The target is the propanediol utilization protein PduA from Eubacteriales.

Target sequence: MGKAYGFFEIPSVTAAVVAVDIMCKTADVQFVTWEKKLGGRLVTIIIRGDVSAVAQAIEAAEQNGIKKPVSTVVIPSPHEEILRIINTSVNKVV

Starting minibinder: MSSNEMKRKMLKEVKKELKKAIKSGNFFKIIVAVNEYYKLKEMWKDSDDEEVKKEFEEIAKIIKSI

The predicted pose of the binder on its target:
């Protein structure tokens, strides 16, 4: 089974930074990128790892972060077109 | 409602949500809608209904344009 991807939407860049730190310290996941919208007032964090690690990381960030996420999802084996869309976003991280 | 009518309705809803997400630039909703498309495509890959096939092709073109 391929790598799972986690998506964690949260309403600020500051809250997103805290959430990513929690995720990476809690479980064996890799930060992939984030997508910022509304000048950073809505951020989707993207992580990858084994499905259980991704789920643990998201749960920890929900419980211990400074803000609640708007939405979260875990996609255990995303289609290659989803990966292409994520890779387009990776080229935008500055 | 027939099985094919239900399939067409669900695909039209996915198409609507995908177009809305693209227009608003909502990355999270784009990912969710594309993922739903591929789940339905695998589930109904053997459909012989022409309208179901048309909906699959139309949504695939939208995804490729992202």
């Amino acid at each position: 089974m391929g790598k799972a991807y986690g998506f964690f939407e949260i309403p600020s860049v500051t809250a997103a930074v805290v959430a990513v730190d929690i995720m990476c310290k809690t479980a064996d996941v890799q930060f992939v990128t984030w997508e910022k919208k509304l000048g950073g007032r809505l951020v989707t964090i993207i992580i990858r790892g084994d499905v259980s690690a991704v789920a643990q990381a998201i749960e920890a960030a929900e419980q211990n972060g400074i803000k609640k996420p708007v939405s979260t999802v875990v996609i255990p084996s995303p289609h290659e077109e989803i990966l292409r869309i994520i890779n387009t976003s990776v080229n935008k991280v500055v | 409602m027939s099985s094919n009518e239900m399939k067409r309705k669900m695909l039209k809803e996915v198409k609507k949500e995908l177009k809305k997400a693209i227009k608003s630039g909502n990355f999270f909703k784009i990912i969710v809608a594309v993922n739903e498309y591929y789940k339905l495509k695998e589930m109904w890959k053997d459909s012989d209904d022409e309208e179901v096939k048309k909906e699959f092709e139309e949504i695939a073109k939208i995804i490729k344009s992202i």

All structures and outcomes here are computed, and none has been checked by experiment.

## Variant 1: positions 24, 35, 44 and 64

The binder takes S24A, N35A, W44Y and K64R. Its Ser24 hydrogen-bonds through the backbone with target Lys37, Asn35 packs against target Ile75 and Ile82, Trp44 has no stable contact, and Lys64 forms a salt bridge with target Glu81.

Computed binding goes down. The hydrogen bond and salt bridge disappear, and Ala35 only grazes the isoleucines. These losses probably outweigh a new contact between binder Ile31 and target Ile85.

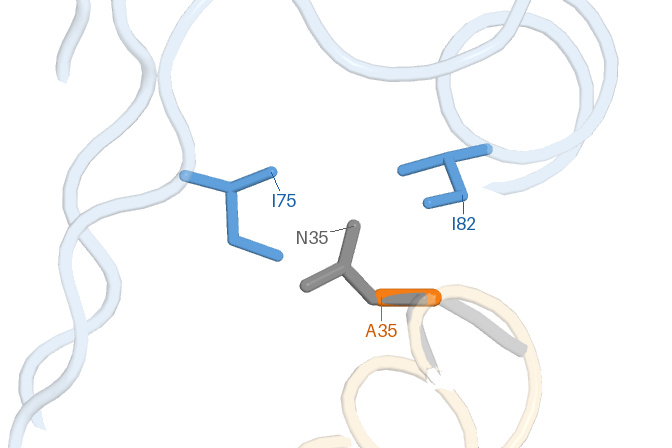
N35A beside target Ile75 and Ile82, with the old side chain gray, the new one orange and target residues blue. The close-ups each come from a single predicted structure, whose polar contacts are dashed; the description keeps to bonds found in a majority of the models.

## Variant 2: positions 24 and 35

S24A and N35S again alter the binder's contacts with target Lys37, Ile75 and Ile82.

Computed binding falls below that of the incumbent, still the starting design. The hydrogen bond goes, and Ser35 scarcely reaches the isoleucines. Like alanine, serine may be too short, though S24A accompanies both.

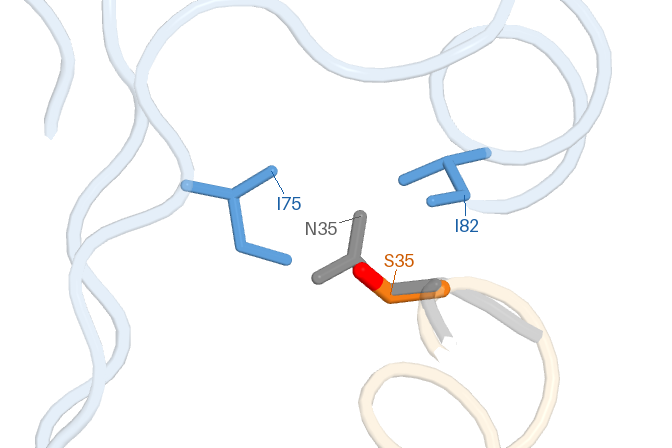
N35S beside target Ile75 and Ile82.

## Variant 3: positions 28, 34, 38 and 63

The mutations are F28D, V34N, Y38L and I63L. Binder Phe28 lies across the target's strands at Phe7, Glu9, Thr44 and Ser71 to Val73. Val34 meets target Ile82, Tyr38 meets His79 and Glu81, and Ile63 meets Glu81 and Arg84.

Computed binding drops sharply, and no reliable complex is predicted. Plausibly, polar groups are costly to bury on these surfaces, and target Glu9 repels Asp28.

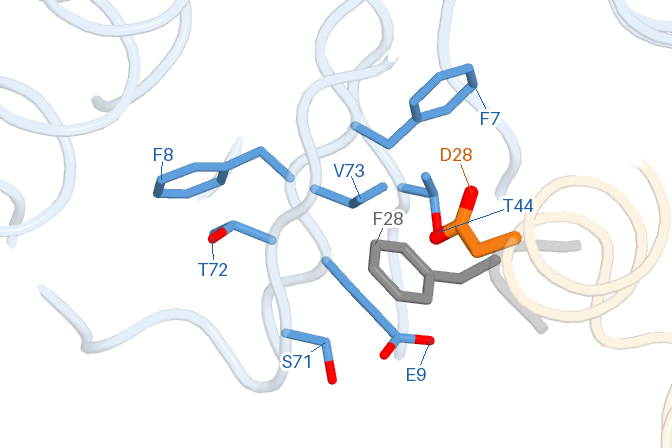
F28D laid onto the earlier pose, near target Phe7, Glu9 and Val73.

## Variant 4: positions 25, 26, 27 and 38

G25D, N26V, F27W and Y38R come together. In the binder's loop, Gly25 brushes target Lys37, and Asn26 brushes Glu9 and Lys37. Phe27 nestles among target Phe7, Glu35, Thr44, Ile46, Ile85, Ile86 and Ser89, while Tyr38 covers His79 and Glu81.

Computed binding goes far down, leaving the placement uncertain. Altering the loop while enlarging its neighbor may disturb the fit.

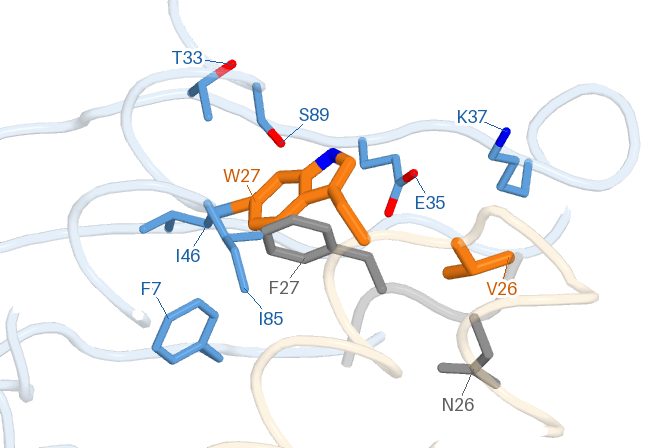
F27W and N26V near target Phe7, Glu35, Lys37 and Ile46.

## Variant 5: positions 27, 28 and 34

F27L, F28E and V34F replace both phenylalanines that flank target Phe7, plus the valine on target Ile82.

The result is a large fall in computed binding, with no dependable pose. Losing both rings likely weakens the hydrophobic center, and position 28 again brings an acid toward target Glu9.

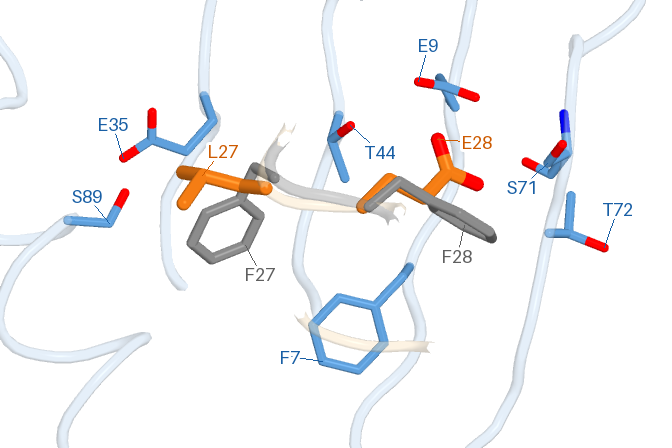
F27L and F28E laid onto the earlier pose, near target Phe7, Glu9 and Glu35.

## Variant 6: positions 26, 28, 31 and 66

This variant carries N26L, F28L, I31L and I66V. Binder Asn26 skims target Glu9 and Lys37, Phe28 spans the strands, Ile31 rests on target Phe7, and Ile66 holds target Arg84 and Ile85.

Computed binding declines. Val66 keeps its contacts and Leu31 adds target Ile85, but Leu28 misses target Thr44, Ser71 and Thr72. Binder Phe27 also leaves target Phe7 and Ile85, and Ser24 loses its hydrogen bond. Thinner central packing may explain the decline.

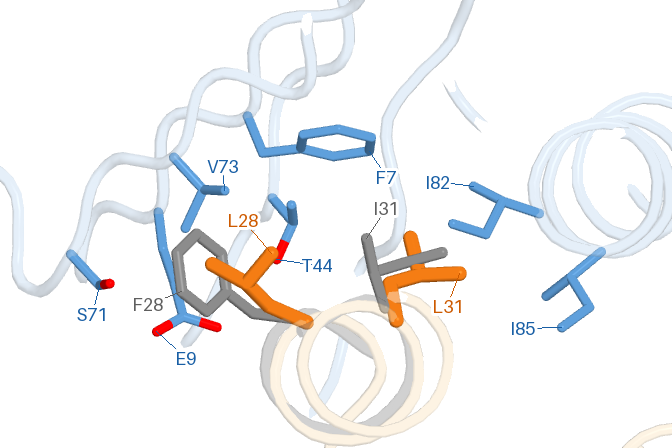
F28L and I31L near target Phe7, Val73 and Ile85.

## Variant 7: positions 24, 38 and 66

S24K, Y38D and I66H change the binder residues touching target Lys37, His79 with Glu81, and Arg84 with Ile85, respectively.

Down goes computed binding. Lys24 has no lasting partner, Asp38 keeps only target His79, and His66 just grazes target Arg84. An acid probably sits poorly beside target Glu81, and histidine may cover Ile85 less well.

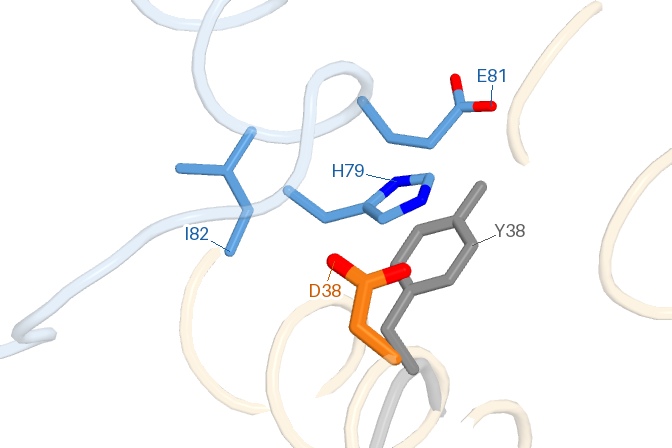
Y38D near target His79, Glu81 and Ile82.

## Variant 8: positions 27, 38 and 64

F27S, Y38E and K64F replace the binder's ring in the pocket by target Ile46 and two of its contacts with target Glu81.

Computed binding goes down steeply, and the pose is unreliable. Serine presumably leaves the pocket empty, while the surroundings of target Glu81 turn from complementary to repulsive.

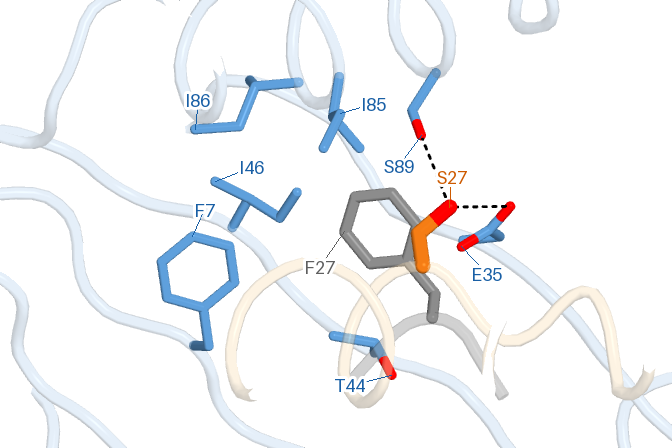
F27S near target Phe7, Ile46 and Ile85.

## Variant 9: positions 26, 36 and 63

The binder receives N26R, E36K and I63V. Asn26 only skims target Glu9 and Lys37, Glu36 has no regular partner, and Ile63 packs on target Glu81 with a backbone hydrogen bond to Arg84.

Computed binding goes up, and this variant becomes the incumbent. Arg26 forms a salt bridge with target Glu9 and packs against Leu42, Val63 preserves its contacts, and Lys36 makes none. Arginine's reach and charge are the likeliest cause, though not tested alone. Binder Ser24 loses its hydrogen bond, which therefore seems dispensable.

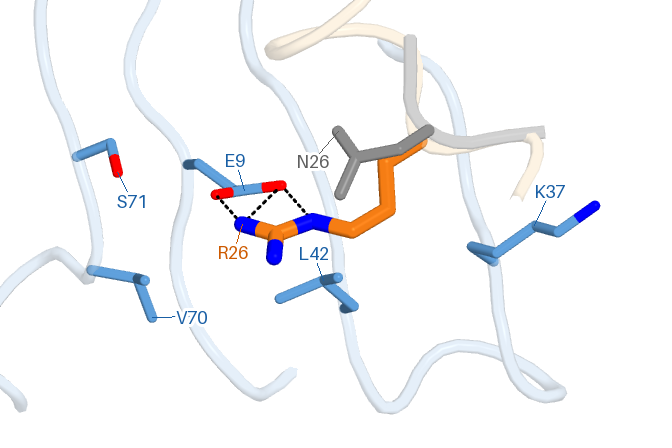
N26R near target Glu9, Lys37 and Leu42.

## Variant 10: positions 1, 7, 10 and 57

M1S, K7R, M10Q and E57K affect binder residues with no consistent target contact.

Computed binding rises, and all four mutations carry forward. The replacements also stay off the target, so contacts do not explain the gain.

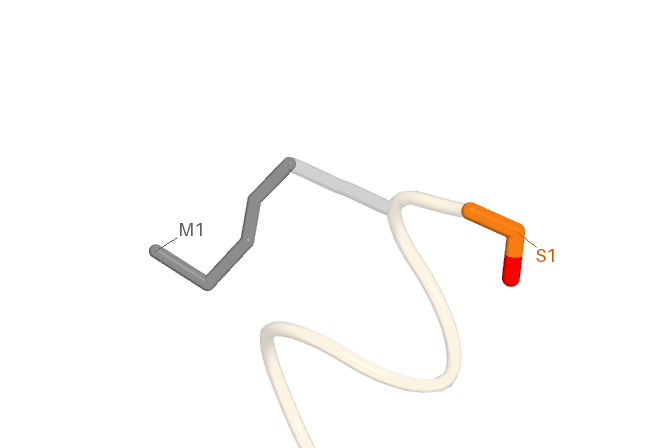
M1S, with the old binder laid onto the new pose and no target residue close enough to draw.

## Variant 11: positions 28 and 60

F28M replaces the binder's ring on the strands around target Phe7 and Val73, and A60E changes a residue outside the interface.

Computed binding goes up, giving a new incumbent. Met28 trades target Thr44 for Phe8 and retains the other strand contacts, including those leucine missed. Binder Lys64 packs on target Glu81, while Glu60 makes no stable contact. Flexible methionine may follow this surface better, although A60E could contribute.

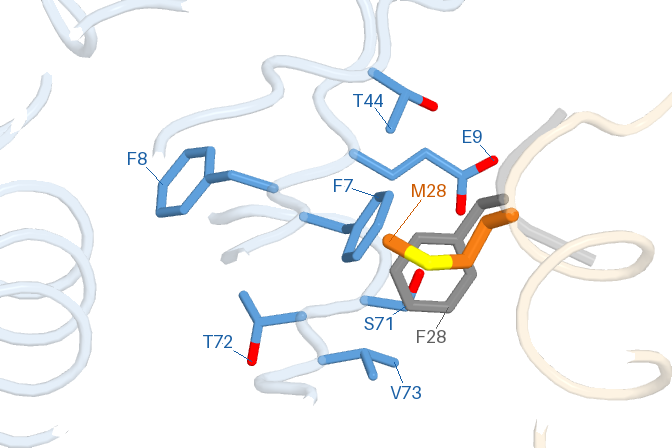
F28M near target Phe7, Phe8, Glu9 and Ser71 to Val73.

## Variant 12: positions 31 and 35

I31V and N35G shorten the binder side chains on target Phe7 and on target Ile75 and Ile82.

Computed binding falls heavily. Val31 keeps target Phe7 and adds Ile82, but Gly35 loses Ile75 and hardly reaches Ile82. Binder Phe27 exchanges target Thr44 for Ile86. Glycine probably leaves a gap and may destabilize the binder's helix.

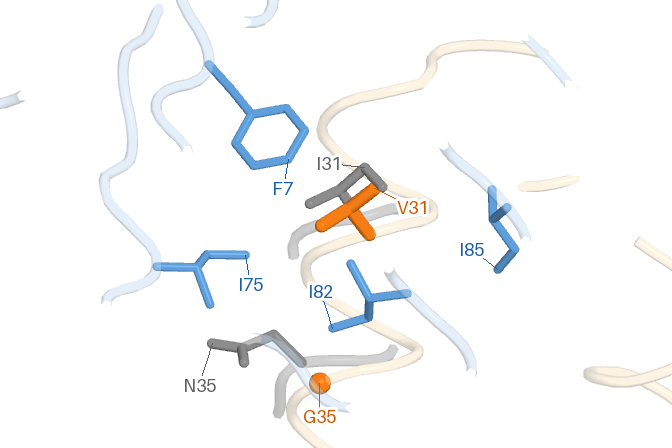
I31V and N35G near target Phe7, Ile75 and Ile82.

## Variant 13: positions 25, 26 and 27

G25P, R26K and F27L alter the binder's glycine near target Lys37, its arginine on Glu9 and Leu42, and its pocket-filling phenylalanine.

A large drop in computed binding follows. Lys26 retains target Leu42 but no salt bridge, Leu27 contacts only target Glu35, and binder Met28 loses target Phe8. The vacated pocket and missing charge pair are likely causes, and proline may distort the loop.

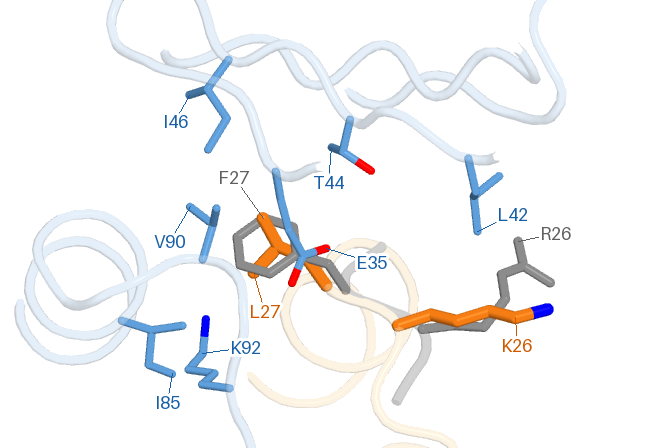
F27L and R26K near target Glu35, Leu42 and Ile46.

## Variant 14: positions 27 and 31

F27W and I31V change two binder residues that touch target Phe7, the first also contacting Glu35, Thr44, Ile46 and Ile85.

Computed binding goes down. Val31 stays on target Phe7. Trp27 gains hydrogen bonds to target Glu35 and Ser89 but leaves Phe7, Thr44 and Ile85, while binder Met28 loses target Ser71 and Thr72. The larger ring seems to sit differently, and the new bonds do not make up for the combined changes.

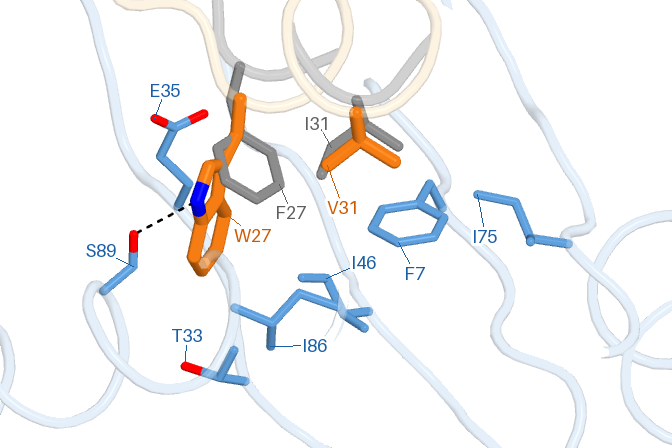
F27W and I31V near target Phe7, Glu35, Ile46 and Ser89.

## Variant 15: positions 26 and 28

R26S removes the binder's arginine from target Glu9 and Leu42, and M28F restores the original ring on the strands.

Computed binding slips below the incumbent's. Ser26 hydrogen-bonds with target Glu9 but misses Leu42, and Phe28 regains target Thr44 while losing Phe8. This fits a preference for arginine and methionine without separating their effects.

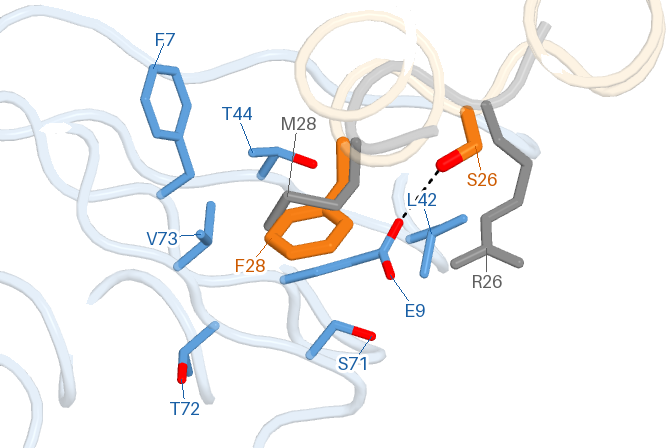
M28F and R26S near target Phe7, Glu9 and Leu42.

## Variant 16: positions 31 and 64

I31Q and K64H replace the binder's contacts with target Phe7 and Glu81, respectively.

Computed binding goes down markedly. Both contacts persist, Gln31 adds target Ile85, and binder Phe27 shifts from target Thr44 toward Ile86 and Ser89. Contacts alone explain little, but burying an amide and losing a positive charge beside target Glu81 could both be costly.

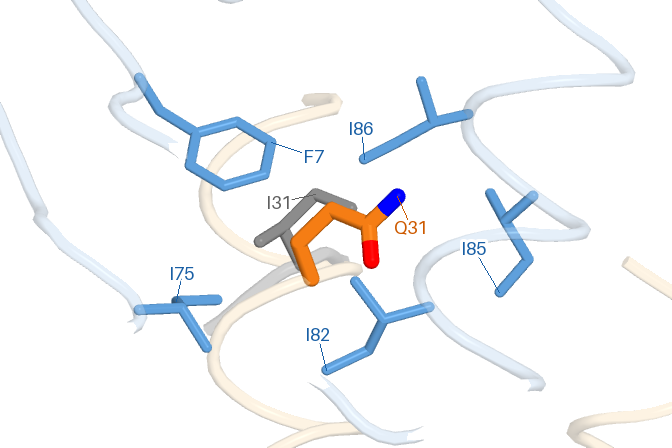
I31Q near target Phe7, Ile82 and Ile85.

## Variant 17: positions 27, 31, 35 and 64

F27K, I31K, N35H and K64L replace binder residues on the target's Ile46 pocket, Phe7, Ile75 with Ile82, and Glu81, respectively.

Computed binding plunges, and no trustworthy pose emerges. Putting lysines into the hydrophobic center is the most plausible cause.

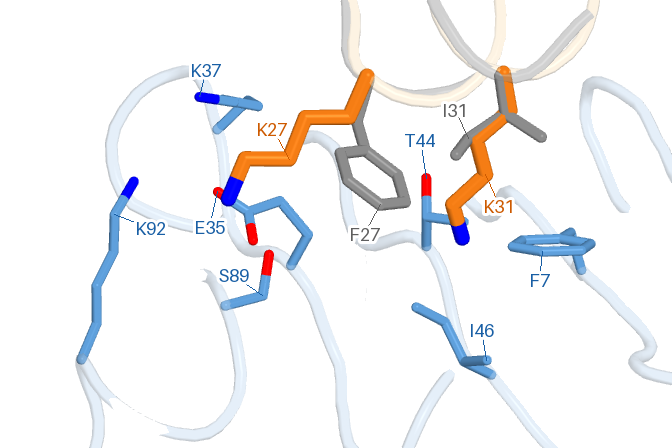
F27K and I31K laid onto the earlier pose, near target Phe7, Glu35 and Ile46.

## What the predictions favor

The best design is variant 11, which carries M1S, K7R, M10Q, N26R, F28M, E36K, E57K, A60E and I63V. Its interface is confidently modelled, and its computed binding is far above the starting design's.

Final sequence: SSSNEMRRKQLKEVKKELKKAIKSGRFMKIIVAVNKYYKLKEMWKDSDDEEVKKEFKEIEKIVKSI

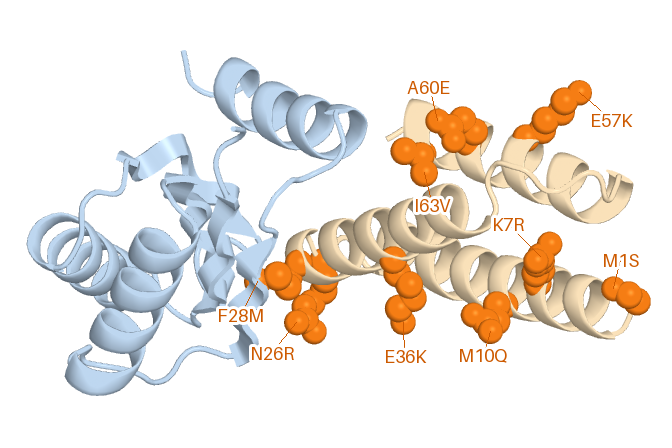
The final complex, with the target pale blue, the binder pale orange and side chains that differ from the start as orange spheres.

Because mutations come in groups, each preference is an inference. The predictions favor a hydrophobic center around target Phe7: binder Phe27 in the pocket by target Ile46 and Ile85, flexible Met28 across the strands, and Ile31 against the ring itself. At the edge, they favor a long, positive Arg26 reaching target Glu9 and Leu42.

Along the target's helix and nearby residues, they favor keeping binder Val34 and Asn35 on target Ile82, with Asn35 also reaching Ile75. Binder Tyr38, Val63 and Lys64 surround target Glu81, and Ile66 covers target Ile85. Binder positions 63 and 66 hold target Arg84 through their backbones.

The predictions argue against shrinking or enlarging binder position 27, shortening position 35, burying polar or charged groups at positions 27, 28 or 31, and placing acids next to target Glu9 or Glu81.